The target is a T9SS type A sorting domain-containing protein from Flavobacterium.

Target sequence: AGVYTVDALVQMPNYNDLQLSATMTIDNATITGVMFNNGTFTYDGTAHSIFVSGTTAGATVIYTITDSQNNTQPGNSAVNVGVYTVTAIISMANYENLELQAILTIDNDLGISESEEETKISVYPNPFTDIIKVSKIENVKVIYVFDISGRLVRTLAPSTELNLSNLAQESYLLVIVMENNYKKSFKIIKK

Starting nanobody, numbered sequentially along the chain: QVQLQESGGGLVQAGGSLRLSCAASGSLSDLFAMGWYRQAPGKEREFVATIFWNGWPGYADSVKGRFTISRDNAKNTVYLQMNSLKPEDTAVYYCAVRLLDVDSPDPVTWYWGQGTQVTVSS

Folding the sequences together gives this model.
């Protein structure tokens, strides 16, 4: 990439020299085809990492990782329970730098299930009339309900039954905040 | 604190398109949602679109199918693609950001931009 000048000197016997100049501009390209996916792992005392995918030869990837207390350090790995933001900066000659972020989650849901289905929180029924049931409340810190505009409409203590009879007939975002501050979210519809 | 800079407004003919941008800067570690509200002269500010941290969008009924919200997490920037614009879309459009602090008794903080004018002529 860059701005280049191409000069030409045309010479002929018995004629004055002709000097010509032109500019060629080559812009940096955009990096495409790179993905950075979130990763969730159960604490086991070992490091767990997330990686970008889809890079081509010649690309350089630099990672930083930020914990929930805003401590930032190099890398893309964590051991301790928490939610981490990993930033990847992808650089390649003649390309604009690409910055991607992904969430690395290490939770303390040790030994719960040989299946991810057994560790999932589900909410039902959906649509609901008055009550939404929550399948599991272990390690739930607080439950929020937001309307579609992002306004907080309810703050609820953890419970397997949530009385939402007083909400208007709309779609809402139910946010279940875990003790490690990981957020599980559900689009719910009141009828 | 959080600063918001909107851009992309202007004058457009009915049926036309505009793309709004809002770049957020400052203390963004608790960023929960970004979105757009609008206010026409003599009217209350009204919801247009929101995108939550998990990528889920919400739209007002009046703009569904015509407007698309998206975000670039690397730049902390939210975009509103507005297609098939109508004169009733004329308003000042405000970027809004919500931070969620689960340890606060008032856990949601709202930040607002200064607004960008959108005018749709017939």
């Amino acid at each position: 990439a860059g701005v280049y000048t191409v000069d030409a000197l045309v010479q002929m016997p018995n004629y004055n020299d002709l000097q010509l100049s032109a500019t060629m501009t080559i812009d940096n390209a955009t990096i495409t085809g790179v993905m950075f996916n979130n990763g969730t792992f159960t604490y086991d005392g070992t490091a767990h990492s997330i990686f970008v995918s889809g890079t081509t030869a010649g690309a350089t990837v630099i990672y930083t990782i930020t914990d929930s207390q805003n401590n930032t350090q190099p890398g893309n790995s964590a051991v301790n329970v928490g939610v981490y933001t990993v930033t990847a900066i992808i650089s390649m000659a003649n390309y604009e730098n690409l910055e991607l972020q992904a969430i690395l989650t290490i939770d303390n849901d040790l030994g719960i299930s040989e299946s991810e289905e057994e560790t999932k929180i589900s909410v039902y029924p959906n649509p609901f009339t008055d009550i939404i049931k929550v399948s599991k409340i272990e390690n739930v810190k607080v439950i929020y309900v937001f309307d579609i505009s992002g306004r907080l409409v309810r703050t609820l203590a953890p419970s397997t039954e949530l009385n939402l009879s007083n909400l208007a007939q709309e779609s809402y975002l139910l946010v279940i905040v875990m003790e490690n501050n990981y957020k599980k979210s559900f689009k719910i519809i009141k009828k | 604190q959080v600063q918001l800079q909107e851009s992309g407004g202007g004058l457009v003919q009915a049926g036309g398109s505009l793309r709004l941008s809002c770049a957020a800067s400052g203390s963004l570690s608790d960023l929960f949602a970004m979105g757009w509200y609008r206010q026409a002269p003599g009217k209350e500010r009204e919801f247009v679109a929101t995108i939550f941290w998990n990528g889920w969008p919400g739209y007002a009924d009046s703009v569904k199918g015509r407007f698309t919200i998206s975000r670039d997490n690397a730049k902390n920037t939210v975009y509103l693609q507005m297609n098939s614009l109508k004169p009733e879309d004329t308003a000042v459009y405000y970027c809004a950001v919500r931070l969620l602090d689960v340890d606060s008794p008032d856990p949601v903080t709202w930040y607002w931009g200064q607004g960008t004018q959108v005018t749709v002529s017939s």

All structures and binding outcomes described here are computed predictions, not measurements.

## Design 1: W53Y

Problem: With the starting nanobody as the template, what does W53Y in CDR2 do?

Solution: The substitution is predicted to be helpful. W53 lies against target V175, K183 and S185. Y53 gives up V175, keeps K183 and S185, and adds a hydrogen bond to S185. An aromatic ring with a hydroxyl probably suits this partly polar patch better than the larger indole. This design becomes the template.

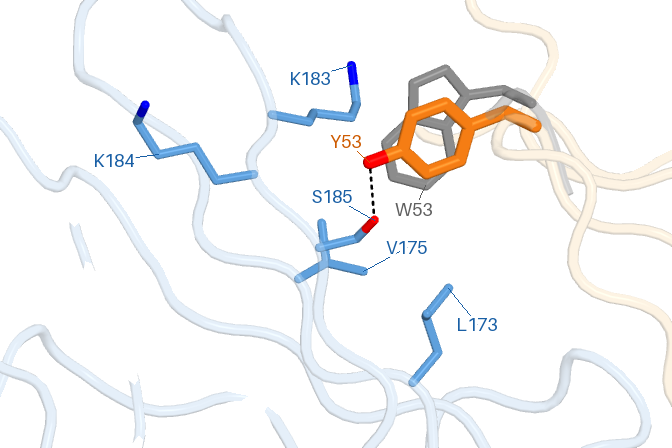
W53Y near target L173, V175, K183, K184 and S185, with the old side chain in gray, the new one in orange and target residues in blue. Dashes in these pictures mark polar contacts in a single prediction; the text follows the consensus of the predictions, so the two can differ.

## Design 2: F32Y

Problem: How does the template respond to F32Y in CDR1?

Solution: This change is predicted to be harmful. F32 rests on a hydrophobic patch formed by target F146, L173 and V175. Y32 retains only F146 from that patch and forms a hydrogen bond to the backbone of target G150. The bond may not repay the cost of placing a hydroxyl in such nonpolar surroundings. F32 stays.

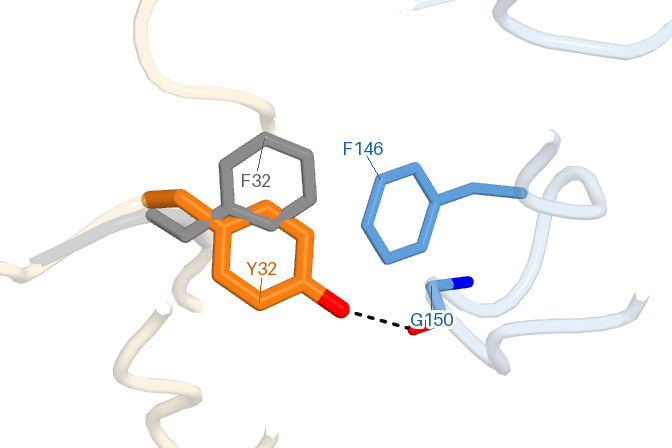
F32Y beside target F146 and G150.

## Design 3: N54W

Problem: What follows from N54W in CDR2?

Solution: N54W is predicted to be severely damaging, and the template is unchanged. N54 forms a hydrogen bond to target S185, whereas W54 presses against T72, L173 and S185. The binder moves: its F52 leaves target F146, and its Y53 loses both the K183 contact and the bond to S185. The indole seems too bulky to fit without dislodging its neighbors.

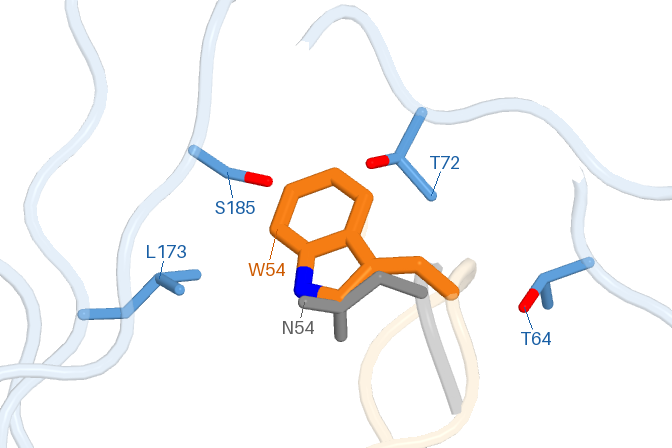
N54W with target T64, T72, L173 and S185.

## Design 4: P107F

Problem: What is the effect of P107F in CDR3?

Solution: The effect is predicted to be very harmful. P107 touches target Y144 and L152, while F107 reaches only L152. As the binder repositions, its V102 loses target Y144, its V108 loses L152 and its F52 loses F146. Proline's compact, rigid ring probably holds CDR3 in a shape that serves several contacts, and P107 is kept.

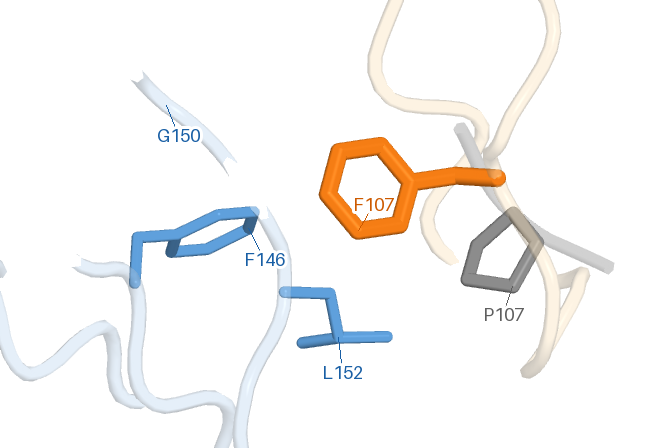
P107F alongside target F146, G150 and L152.

## Design 5: F52Q

Problem: How does a design carrying F52Q in CDR2 fare?

Solution: It fares far worse than the template, with F52Q predicted to be highly damaging. F52 covers target F146, G150 and L173. Q52 keeps L173 and makes a hydrogen bond to the backbone of D147, but leaves F146 and G150. A flexible amide is probably a poor replacement for a ring on this nonpolar surface. The template retains F52.

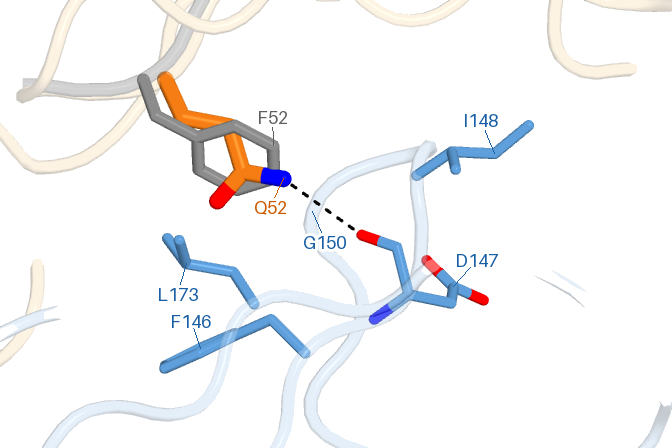
F52Q among target F146, D147, I148, G150 and L173.

## Design 6: S29F

Problem: What happens with S29F in CDR1?

Solution: S29F is predicted to be harmless, though it brings no gain and is not adopted. Neither side chain makes lasting contact with the target. Elsewhere, binder D30 gains a salt bridge with target K183, while binder W56 loses I148 and S171 and binder L100 loses F146. These indirect changes may roughly cancel.

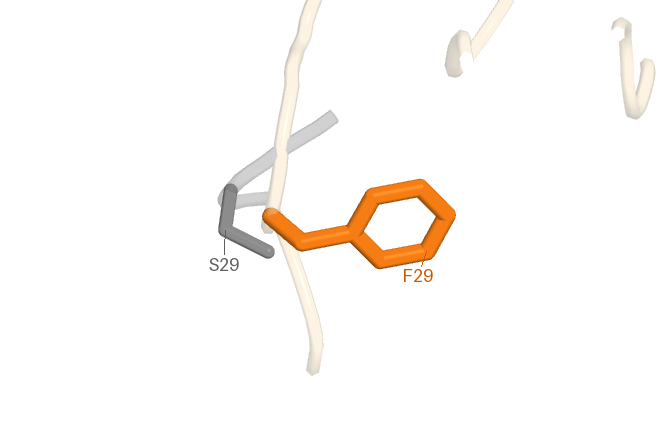
S29F, with no target residue near enough to draw.

## Design 7: T50L

Problem: What does T50L in CDR2 do to the template?

Solution: The substitution is predicted to be damaging, so T50 remains. Both threonine and leucine touch target S149, but the binder settles differently, and its D103 gains a hydrogen bond to target N181. These contacts do not explain the decline. Possibly the longer, wholly nonpolar side chain fits poorly against the target loop that carries S149.

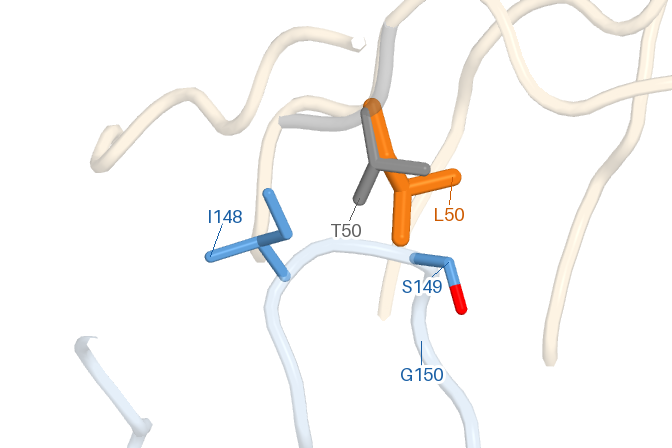
T50L next to target I148, S149 and G150.

## Design 8: Y53G

Problem: What results from Y53G in CDR2?

Solution: Y53G is predicted to be harmful. Y53 leans on target K183 and S185 and forms a hydrogen bond to the latter. Glycine holds no stable contact, and the binder changes position. Together with Design 1, this suggests that the site rewards a side chain offering both a ring and a polar tip. Y53 stays in the template.

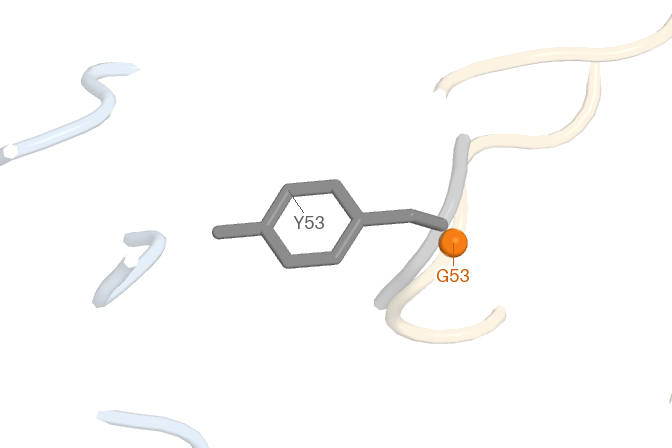
Y53G, with no target residue within drawing range.

## Design 9: R98I

Problem: How does R98I in CDR3 affect the design?

Solution: This substitution is predicted to be advantageous, and the design becomes the template. R98 forms a hydrogen bond to the backbone of target S149, whereas I98 sits against G150. The binder resettles, and its T50 gains a hydrogen bond to the backbone of target I148. Binder W56 trades target I148 and S171 for F186, and binder F52 loses F146.

Glycine leaves the target backbone exposed, and a compact hydrophobic side chain may cover it without the cost of burying a charge. The wider rearrangement could also contribute.

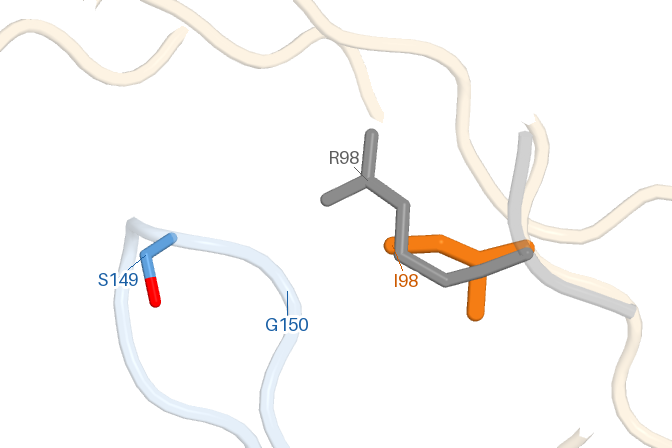
R98I beside target S149 and G150.

## Design 10: W56D

Problem: What is the consequence of W56D in CDR2?

Solution: W56D is predicted to be tolerated. W56 spreads across target L173, F186 and K187, while D56 only grazes L173 and K187. The contacts do not explain why giving up so much surface costs so little, although a negative charge near K187 might compensate. With no advantage to the change, the template keeps W56.

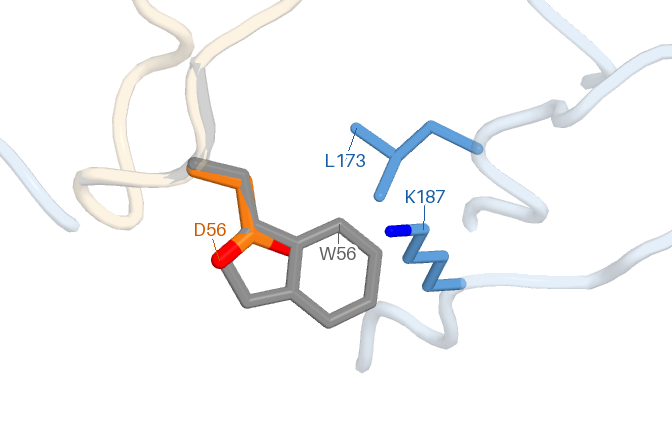
W56D near target L173 and K187.

## Design 11: T50Y

Problem: How does the template respond to T50Y in CDR2?

Solution: The change is predicted to be harmful and is dropped. In this template, T50 touches target S149 and forms a hydrogen bond to the backbone of I148. Y50 meets S149 and G150 but loses that bond, and the binder is displaced. Since leucine also does poorly here, the position appears to favor a small polar side chain close to the target loop.

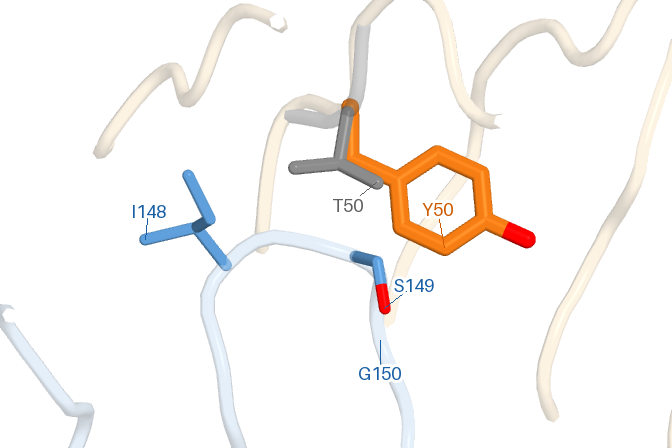
T50Y with target I148, S149 and G150.

## Design 12: D103Q

Problem: What does D103Q in CDR3 do?

Solution: D103Q is predicted to be harmless. D103 makes a salt bridge with target K141 and a hydrogen bond to N181, whereas Q103 simply rests against N181. The binder adjusts, with its W56 exchanging target F186 for I148, S171 and Y172. Either the polar bonds contribute little or the new contacts offset their loss. The template is unchanged.

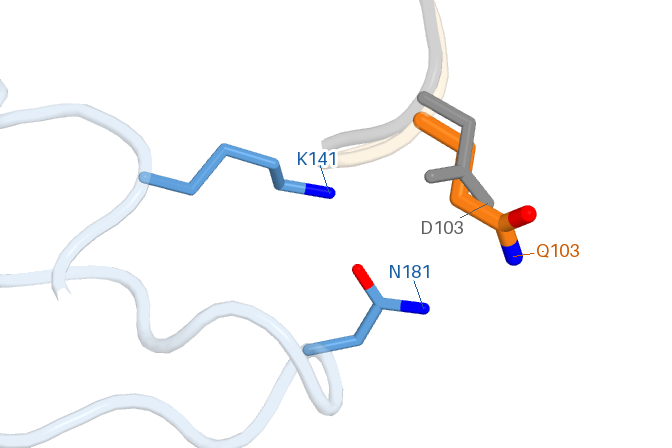
D103Q near target K141 and N181.

## Design 13: D103Y

Problem: What happens with D103Y at the same position?

Solution: Tyrosine is predicted to be tolerated, with no gain. Y103 lies against target N181, giving up the aspartate's salt bridge with K141 and its hydrogen bond to N181. The binder moves, and the backbone of its V102 forms a hydrogen bond to target K141. Two quite different neutral side chains perform about as well as aspartate, which suggests that the charge is dispensable. D103 stays.

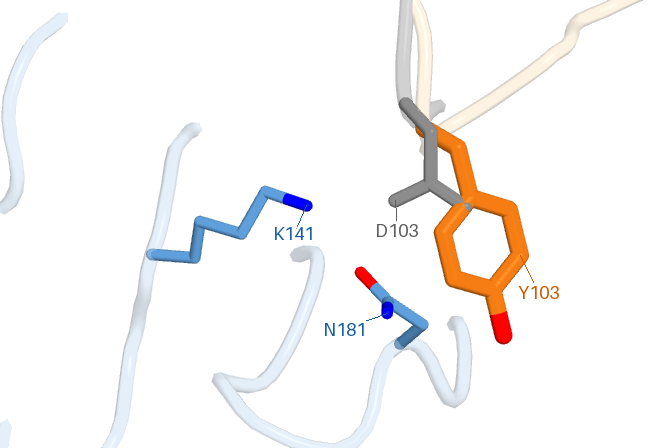
D103Y near target K141 and N181.

## Design 14: F32L

Problem: What follows from F32L in CDR1?

Solution: This substitution is predicted to be harmless but no improvement, so F32 is retained. F32 contacts target F146 and V175, and L32 keeps only F146. In the adjusted complex, binder F52 regains target F146, binder N54 forms a hydrogen bond to S185, and binder W56 swaps F186 for I148. Both leucine and tyrosine lose V175, so the damage in Design 2 more likely comes from the hydroxyl than from that loss.

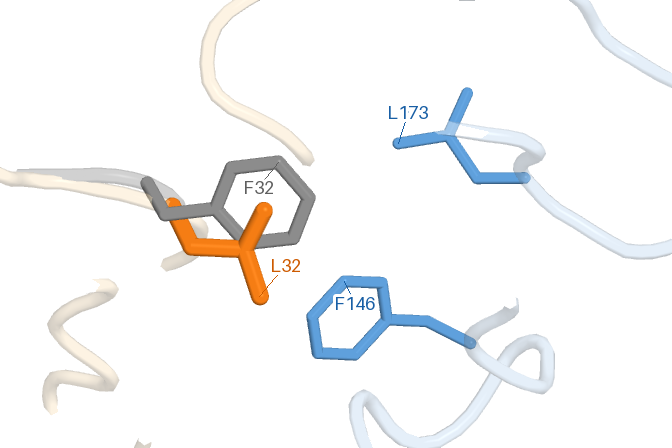
F32L beside target F146 and L173.

## Design 15: Y59W

Problem: How does a design with Y59W in CDR2 fare?

Solution: It matches the template, with Y59W predicted to be tolerated, and is not carried forward. Each ring only brushes target I148, although the binder's placement changes. The position probably lies too far toward the edge of the interface for a larger ring to matter.

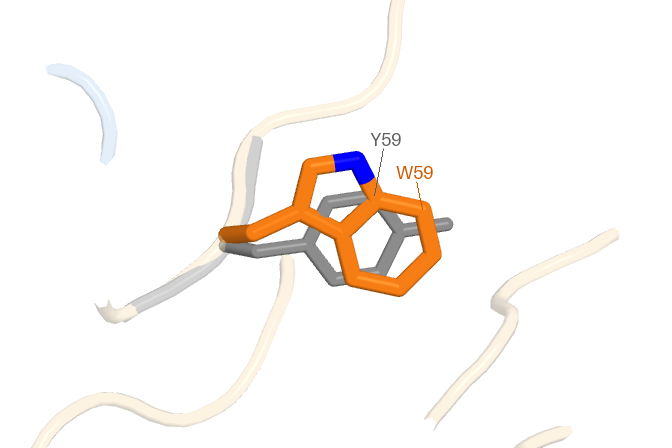
Y59W, with no target residue close enough to show.

## Design 16: G58P

Problem: What is the effect of G58P in CDR2?

Solution: G58P is predicted to be helpful. G58 scarcely reaches target I148, while P58 sits firmly against it. The binder reseats: its N54 forms a hydrogen bond to target S185, its W56 trades F186 for I148 and S171, and its T50 loses contact with S149. Proline probably supplies a hydrophobic partner for I148 and may also stiffen this stretch of the binder. This design becomes the template.

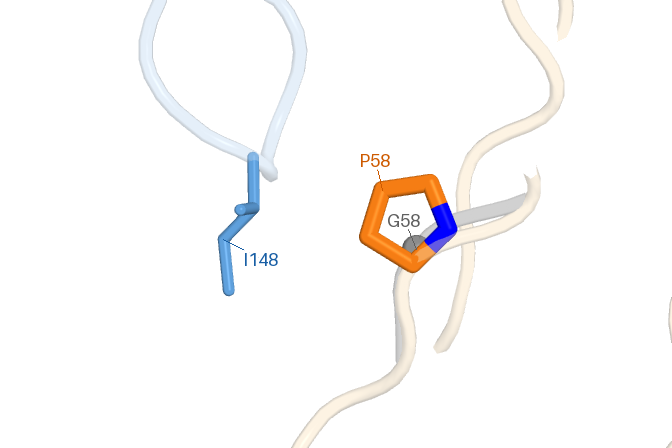
G58P next to target I148.

## The final design

The best design overall carries W53Y, G58P and R98I. Together they are predicted to be strongly advantageous over the starting nanobody, and the interface is modelled with confidence.

Final sequence: QVQLQESGGGLVQAGGSLRLSCAASGSLSDLFAMGWYRQAPGKEREFVATIFYNGWPPYADSVKGRFTISRDNAKNTVYLQMNSLKPEDTAVYYCAVILLDVDSPDPVTWYWGQGTQVTVSS

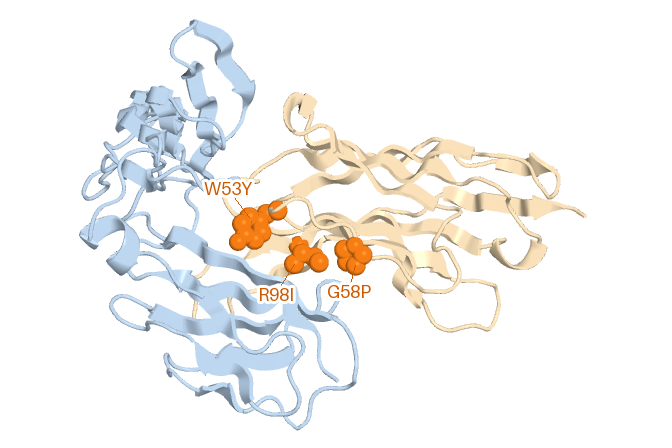
The final complex, with the target in pale blue, the binder in pale orange and the side chains that differ from the start as orange spheres.

## What this target wants

The predictions favor nonpolar cover for the strand surface formed by target Y144, F146, L173 and V175. Binder F32, F52, L100, P107 and V108 supply it. Position 32 accepts phenylalanine or leucine, position 52 does much better with phenylalanine than with glutamine, and position 107 does much better with proline than with phenylalanine.

Around the target loop from I148 to G150, the predictions favor a close fit from compact side chains: threonine at binder position 50 to bond with the backbone, proline at 58 against I148 and isoleucine at 98 against G150. Framework residues Y37 and F47 also hold this loop, though neither is varied here. At target S185, the favored partners are binder Y53 and N54, both offering hydrogen bonds.

Binder positions 29, 56, 59 and 103 appear permissive for the substitutions tried, so a large contact surface or a salt bridge does not necessarily mark an essential residue. The predictions argue against adding bulk at binder positions 50, 54 and 107, placing polar groups at 32 and 52, and removing the side chain at 53.